Designing a minibinder for RuvC

The target is the crossover junction endodeoxyribonuclease RuvC from Thermospira aquatica. The site combines several helices with nearby strands and loops.

Target sequence: MMGIDPGLERLGYAVIEMEKNLYRVHGYGLVSTRQEDSVPLRLKTIYDDVRQLVEKYSPERILMEQLVFARNVTTAMVVSEVRGVVMLLAAQLSLPLEEIAPSQLKRAICGNGRATKSQIQRSVQRFLGLAEVPKPDDVADALALAMIGAMRR

Starting 64-residue binder: NRMALAYLQNSQKVFLREAEKLSDEEAEKLFDEMFKAHDKMVEIVKKDPELAKKILEEVQKLAQ

Co-folded model of the target and the binder:
């Protein structure tokens, strides 16, 4: 299962498998772009890098968080563009892509829909046996998505 | 510590099943207790590994 936390400057990814109620982390990290590059070039970089990650890890599915009413319209527009690139890639590869609501993510990780972001990230750290909460937040959020994808299998 | 981690990971499945029946407040309290139990399991693994193994086997049965 691959979790993706989309962003134009930084896109978080994580690949996790569930094996006999145990999480196996195959990999995680960032896809980065430069603010100096044009938006079309940054989107192409994201497409190319995510395609290579899918080829490397051969995930059964991609999970992303649903985009809901955003506090910052500019950020929401940029995130939507990146989400579109990932969705197109998934369609081209016939790779299932699932979206999860923010409250569903919270309930799946913490058992209640009102968990804070920091509670979710600390929970991810503990459940995966990590020494620290993963940084930056984009990676931690991608790990949370990949965990949910592995559990729901 | 692999055994304590496996205990926590199996406990998560049991917790989520029980949390479906609980209010958000009750679920949050049970969630905190799960992590306290994990902390205790870390100590048990160090002091009495055979007891820790039996405890892990019990939670594995519950997680099924």
């Amino acid at each position: 299962m691959m979790g993706i936390d989309p962003g134009l400057e930084r896109l978080g990814y994580a690949v996790i498998e569930m094996e006999k109620n145990l999480y196996r982390v195959h990999g995680y990290g960032l896809v980065s772009t430069r603010q100096e590059d044009s938006v079309p070039l940054r989107l192409k970089t994201i497409y190319d890098d995510v395609r290579q990650l899918v080829e490397k890890y051969s995930p059964e599915r991609i999970l992303m968080e649903q985009l809901v009413f955003a506090r910052n319209v500019t950020t929401a527009m940029v995130v939507s563009e990146v989400r579109g690139v990932v969705m197109l890639l998934a369609a081209q590869l016939s790779l299932p892509l699932e979206e999860i609501a923010p409250s569903q993510l919270k309930r799946a990780i913490c058992g209640n829909g009102r968990a804070t972001k920091s509670q979710i990230q600390r929970s991810v750290q503990r459940f995966l046996g990590l020494a620290e909460v993963p940084k930056p937040d984009d990676v931690a959020d991608a790990l949370a998505l990949a965990m949910i994808g592995a559990m729901r299998r | 510590n692999r055994m304590a981690l496996a205990y926590l990971q199996n406990s998560q499945k049991v917790f989520l099943r029980e949390a479906e029946k609980l209010s958000d407040e009750e679920a949050e309290k049970l969630f905190d207790e799960m992590f306290k139990a994990h902390d205790k399991m870390v100590e048990i693994v160090k002091k009495d590994p055979e007891l820790a193994k039996k405890i892990l086997e019990e939670v594995q049965k519950l997680a099924q």

All structures and outcomes here come from computational prediction, not measurement, so real binding may differ. Mutations always refer to the binder, and each variant is built on and compared with the working design, the best so far.

1. Q: Gln12, in the binder's first helix, hydrogen-bonds to target Tyr23 and rests against Tyr23 and Phe127. What does Q12I do? A: Predicted binding is essentially unchanged, and Gln12 stays. The binder shifts, with Ile12 touching target Phe127 and Met151. Nonpolar packing may offset the lost hydrogen bond.

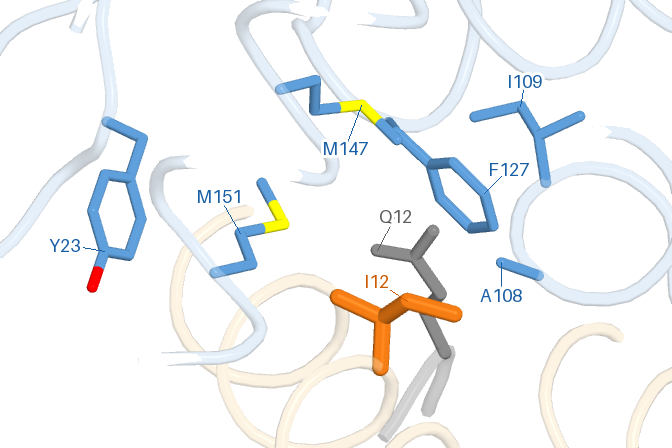
Q12I is shown near target Tyr23, Phe127 and Met151, with the old side chain gray, the new one orange and target residues blue. Dashes in these pictures mark polar contacts in a single prediction; the text follows the consensus of the predictions, so the two can differ.

2. Q: In the second helix, Glu28 hydrogen-bonds to target Gln119, while Phe31 lies against target Cys110 and Phe127. How do E28Q and F31H fare together? A: The variant ranks higher and becomes the working design. His31 hydrogen-bonds to the backbone of target Ile109 and Cys110, and Gln28 forms a backbone-to-backbone hydrogen bond with target Gly111. This exposed backbone probably suits a polar ring, though neither mutation is tested alone.

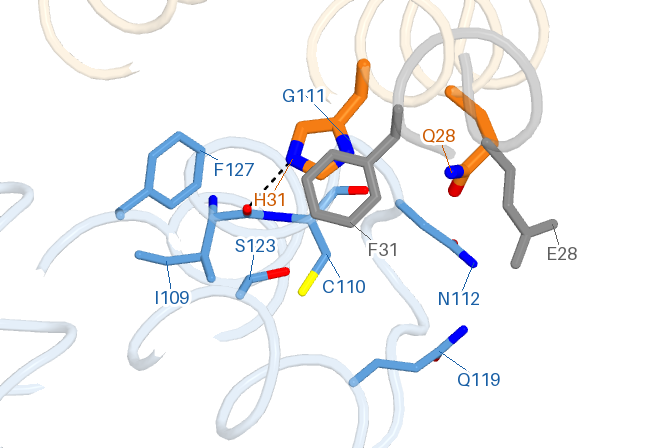
F31H and E28Q appear with target Ile109, Cys110, Gly111 and Gln119.

3. Q: Binder Asn10 hydrogen-bonds to target Asn21, while Gln28 and His31 hold the target backbone from Ile109 to Gly111. What follows from N10A, Q28E and H31K? A: Predicted binding is greatly reduced. No reliable placement of the binder emerges. Flexible lysine may fail to reproduce histidine's hydrogen bonds, but the mutations' effects cannot be separated.

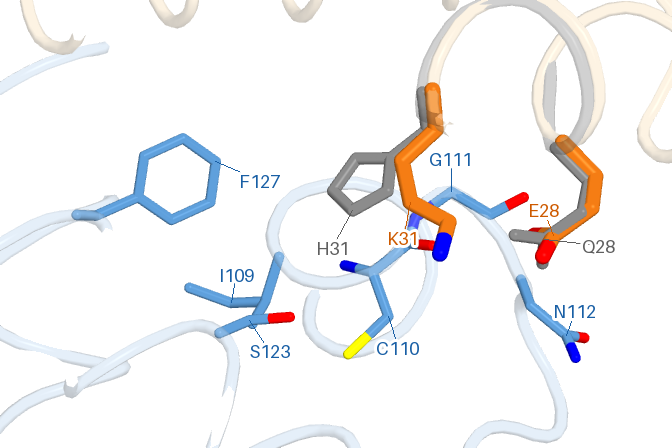
H31K and Q28E are overlaid on the earlier pose beside target Ile109, Cys110 and Gly111.

4. Q: Gln9, in the first helix, touches target Leu22 and Tyr23 and hydrogen-bonds to the backbone of Tyr23 and Phe127. What happens with Q9L? A: It is predicted to destabilize the complex severely. Leu9 contacts target Asn21, Leu22 and Tyr23, but its side chain cannot hydrogen-bond. Glutamine's amide likely matters because it bridges separate target segments.

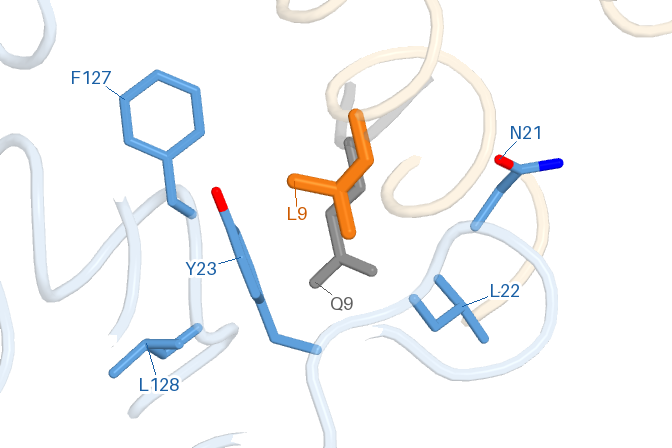
Q9L is drawn among target Asn21, Leu22, Tyr23 and Phe127.

5. Q: How does Q9P, replacing the same backbone-bonded glutamine, compare? A: This variant ranks far lower, and its position on the target is uncertain. Proline lacks the side-chain amide and may also distort the helix.

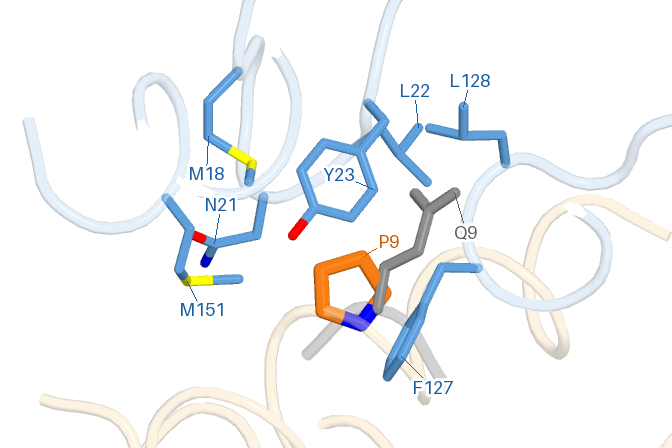
Q9P is shown with target Leu22, Tyr23 and Phe127.

6. Q: Phe15, in the first helix, sits against target Ala108. What is the effect of F15Y? A: Predicted binding is improved, and the mutation is carried forward. Tyr15 keeps that contact and adds a hydrogen bond to the backbone of target Arg107. The ring appears to hold the new hydroxyl within reach of a polar partner.

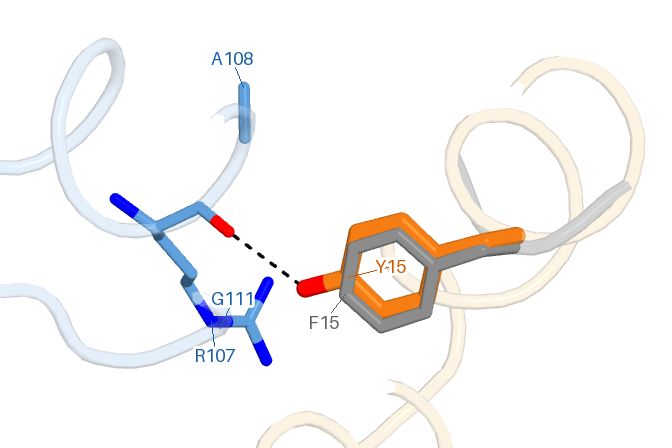
F15Y appears beside target Arg107, Ala108 and Gly111.

7. Q: With Tyr15 in place, binder Gln9 still bonds to the backbone of target Tyr23 and Phe127. What does Q9L do in this setting? A: The variant is predicted to bind much more weakly, with no dependable pose. The added tyrosine apparently cannot make up for the missing amide.

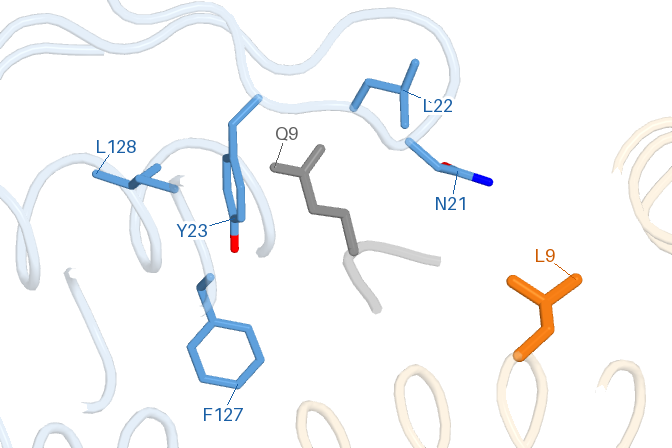
Q9L is superimposed on the earlier pose near target Tyr23 and Phe127.

8. Q: Binder Tyr15 touches target Ala108 and bonds to the backbone of Arg107. What about Y15L? A: It is expected to hurt badly. Leu15 makes no consistent target contact, and neighboring Leu16 loses touch with target Ile148. Leucine probably lacks the reach of either aromatic ring.

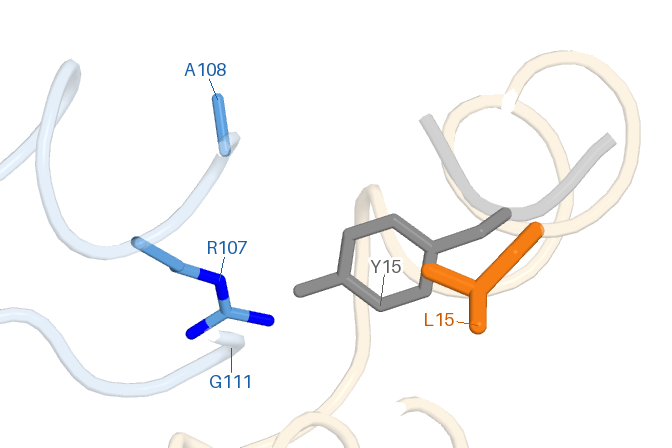
Y15L is drawn with target Arg107, Ala108 and Gly111.

9. Q: Leu8, in the first helix, leans on target Arg126 and Phe127. How does L8F fare? A: Predicted binding is sharply reduced. Phe8 touches the same residues, so the contacts do not explain the drop. A larger, rigid ring may fit less comfortably.

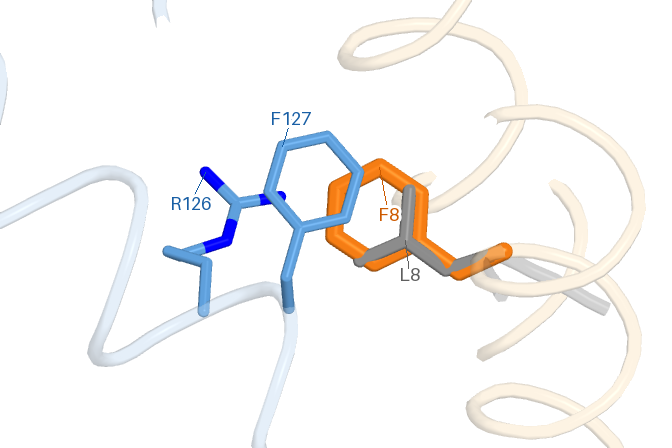
L8F is shown next to target Arg126 and Phe127.

10. Q: Binder Tyr7 has no lasting target contact, Gln12 bonds to target Tyr23 and touches Phe127 and Met151, and binder Phe35 meets target Arg126 and Phe127. What do Y7F, Q12M and F35M do? A: Together they are predicted to stabilize the complex, and all join the working design. Met12 settles against target Ile109, Phe127 and Met151, Met35 keeps its predecessor's partners, and Phe7 stays off the interface. Binder Asn10 and Lys13 lose their hydrogen bonds to target Asn21. Flexible Met12 may fill the nonpolar patch better than glutamine or isoleucine, but its contribution is not isolated.

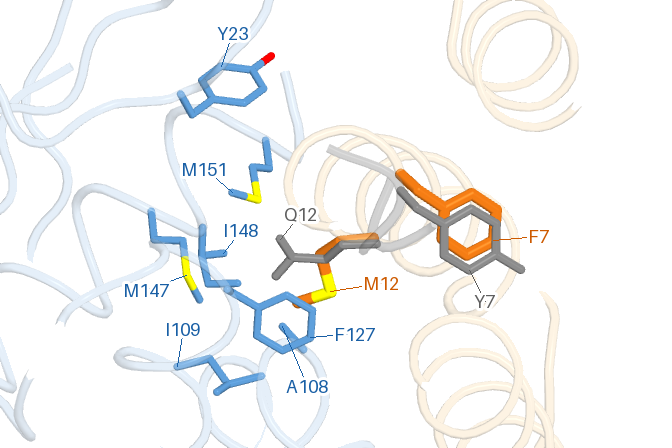
Q12M and Y7F are shown with target Tyr23, Ile109, Phe127 and Met151.

11. Q: Binder Leu16 nestles among target Ala108, Ile148, Met151 and Arg152, while binder Ala27 only grazes target Arg107 and Gly111. What comes of L16V with A27S? A: The pair ranks lower. Ser27 hydrogen-bonds to the backbone of target Gly111, but Val16 reaches only target Arg152. The packing lost with the shorter side chain probably outweighs the polar gains.

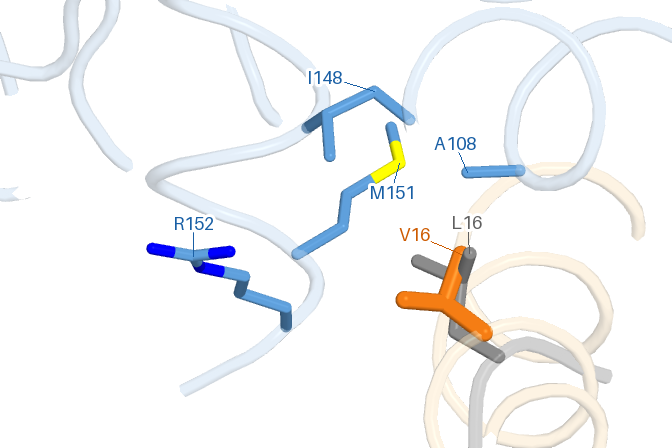
L16V appears among target Ala108, Ile148, Met151 and Arg152.

12. Q: Binder Leu5 covers target Leu22, Leu128 and Gly129. The binder's own Leu22, in a loop, bonds through its backbone to target Arg107. How do L5N and L22M compare? A: They are predicted to destabilize the complex strongly. Met22 preserves the backbone bond, whereas Asn5 only brushes target Arg126 through Gly129. Lost hydrophobic packing at position 5 is the likelier cause.

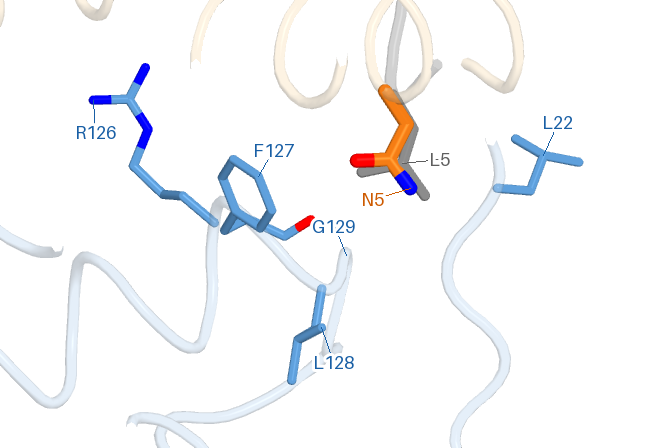
L5N is drawn near target Leu22, Leu128 and Gly129.

13. Q: Binder Leu8 now contacts just target Phe127. What does L8H do? A: The variant is predicted to bind more weakly. His8 keeps that contact, leaving no obvious explanation. Taken with L8F, this suggests that the position prefers an aliphatic side chain to a ring.

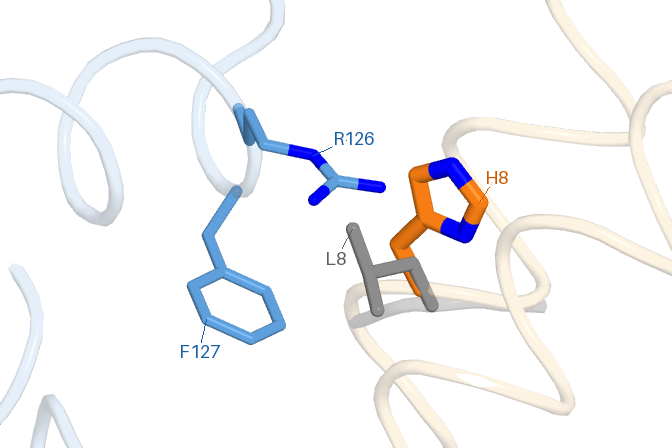
L8H appears beside target Arg126 and Phe127.

14. Q: Binder Tyr15 and Leu22 both hydrogen-bond to target Arg107, and the tyrosine also touches target Ala108. What happens with Y15R and L22I? A: Predicted binding is much reduced, and the binder cannot be placed with confidence. Losing the aromatic ring is a plausible cause, as with Y15L, though branched isoleucine could also strain the loop.

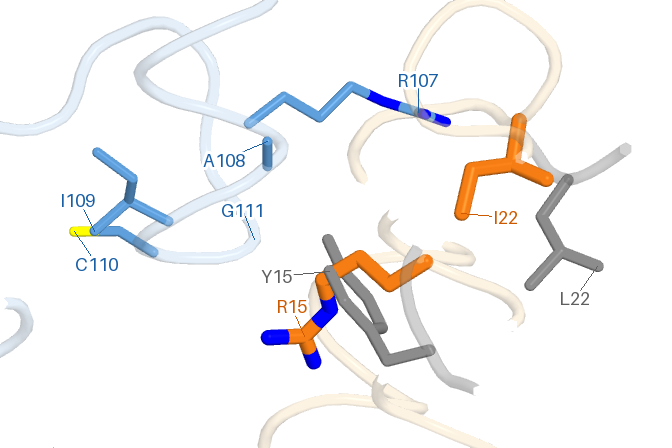
Y15R and L22I are overlaid on the earlier pose near target Arg107 and Ala108.

15. Q: Binder Leu22 bonds to target Arg107, binder Ala27 skims target Arg107 and Gly111, and binder His38 has no regular target partner. What is expected of L22P, A27V and H38N? A: The combination ranks far lower. With no trustworthy pose, the cause is unclear. Proline might reshape the loop, or valine might crowd the target.

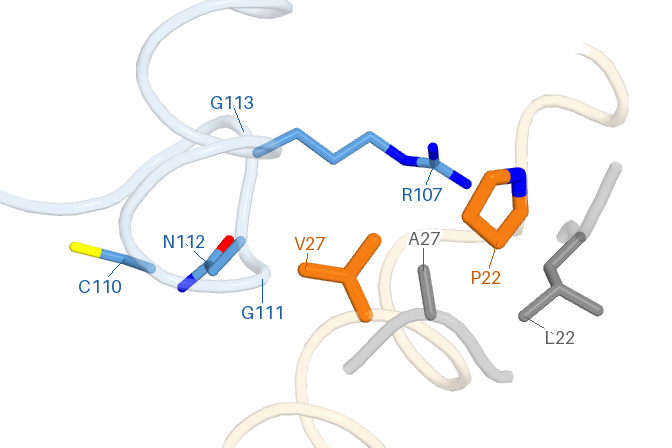
A27V and L22P are laid onto the earlier pose beside target Arg107 and Gly111.

16. Q: Binder Arg2 hydrogen-bonds to the backbone of target Lys20, touches target Leu22 and lies near the similarly charged target Arg24. Binder Leu5 covers target Leu22, Leu128 and Gly129. What do R2L and L5V do? A: They are expected to hurt greatly. Leu2 hardly reaches the target, and Val5 retains only target Gly129. Any relief from charge repulsion seems outweighed by the lost hydrogen bond and packing.

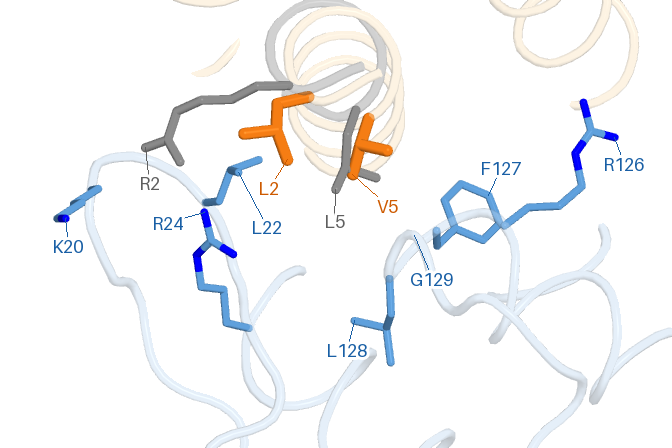
L5V and R2L are shown with target Lys20, Leu22, Arg24 and Gly129.

The best design overall carries Y7F, Q12M, F15Y, E28Q, F31H and F35M. It ranks far higher than the start, and its interface is predicted with confidence.

Final sequence: NRMALAFLQNSMKVYLREAEKLSDEEAQKLHDEMMKAHDKMVEIVKKDPELAKKILEEVQKLAQ

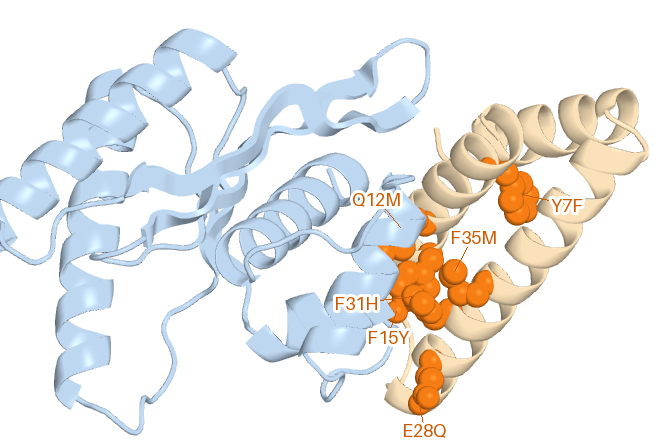
The whole final complex is shown with the target pale blue, the binder pale orange and side chains that differ from the start as orange spheres.

The predictions favor a binder that combines nonpolar packing with hydrogen bonds to the target's backbone. Those bonds come from an amide at binder position 9, reaching target Tyr23 and Phe127, tyrosine at 15, reaching target Arg107, and histidine at 31, reaching target Ile109 and Cys110. For packing, they favor leucine at 5, 8 and 16 and methionine at 12, on the surface around target Phe127, Leu128 and Met151. Single mutations support the choices at 8, 9 and 15, while the others rest on combined changes.

The predictions argue against removing the amide at 9, putting a ring at 8 or giving up the ring at 15. Less directly, they also disfavor shorter side chains at 5 and 16, a polar one at 5, lysine at 31 and proline in the binder's connecting loop.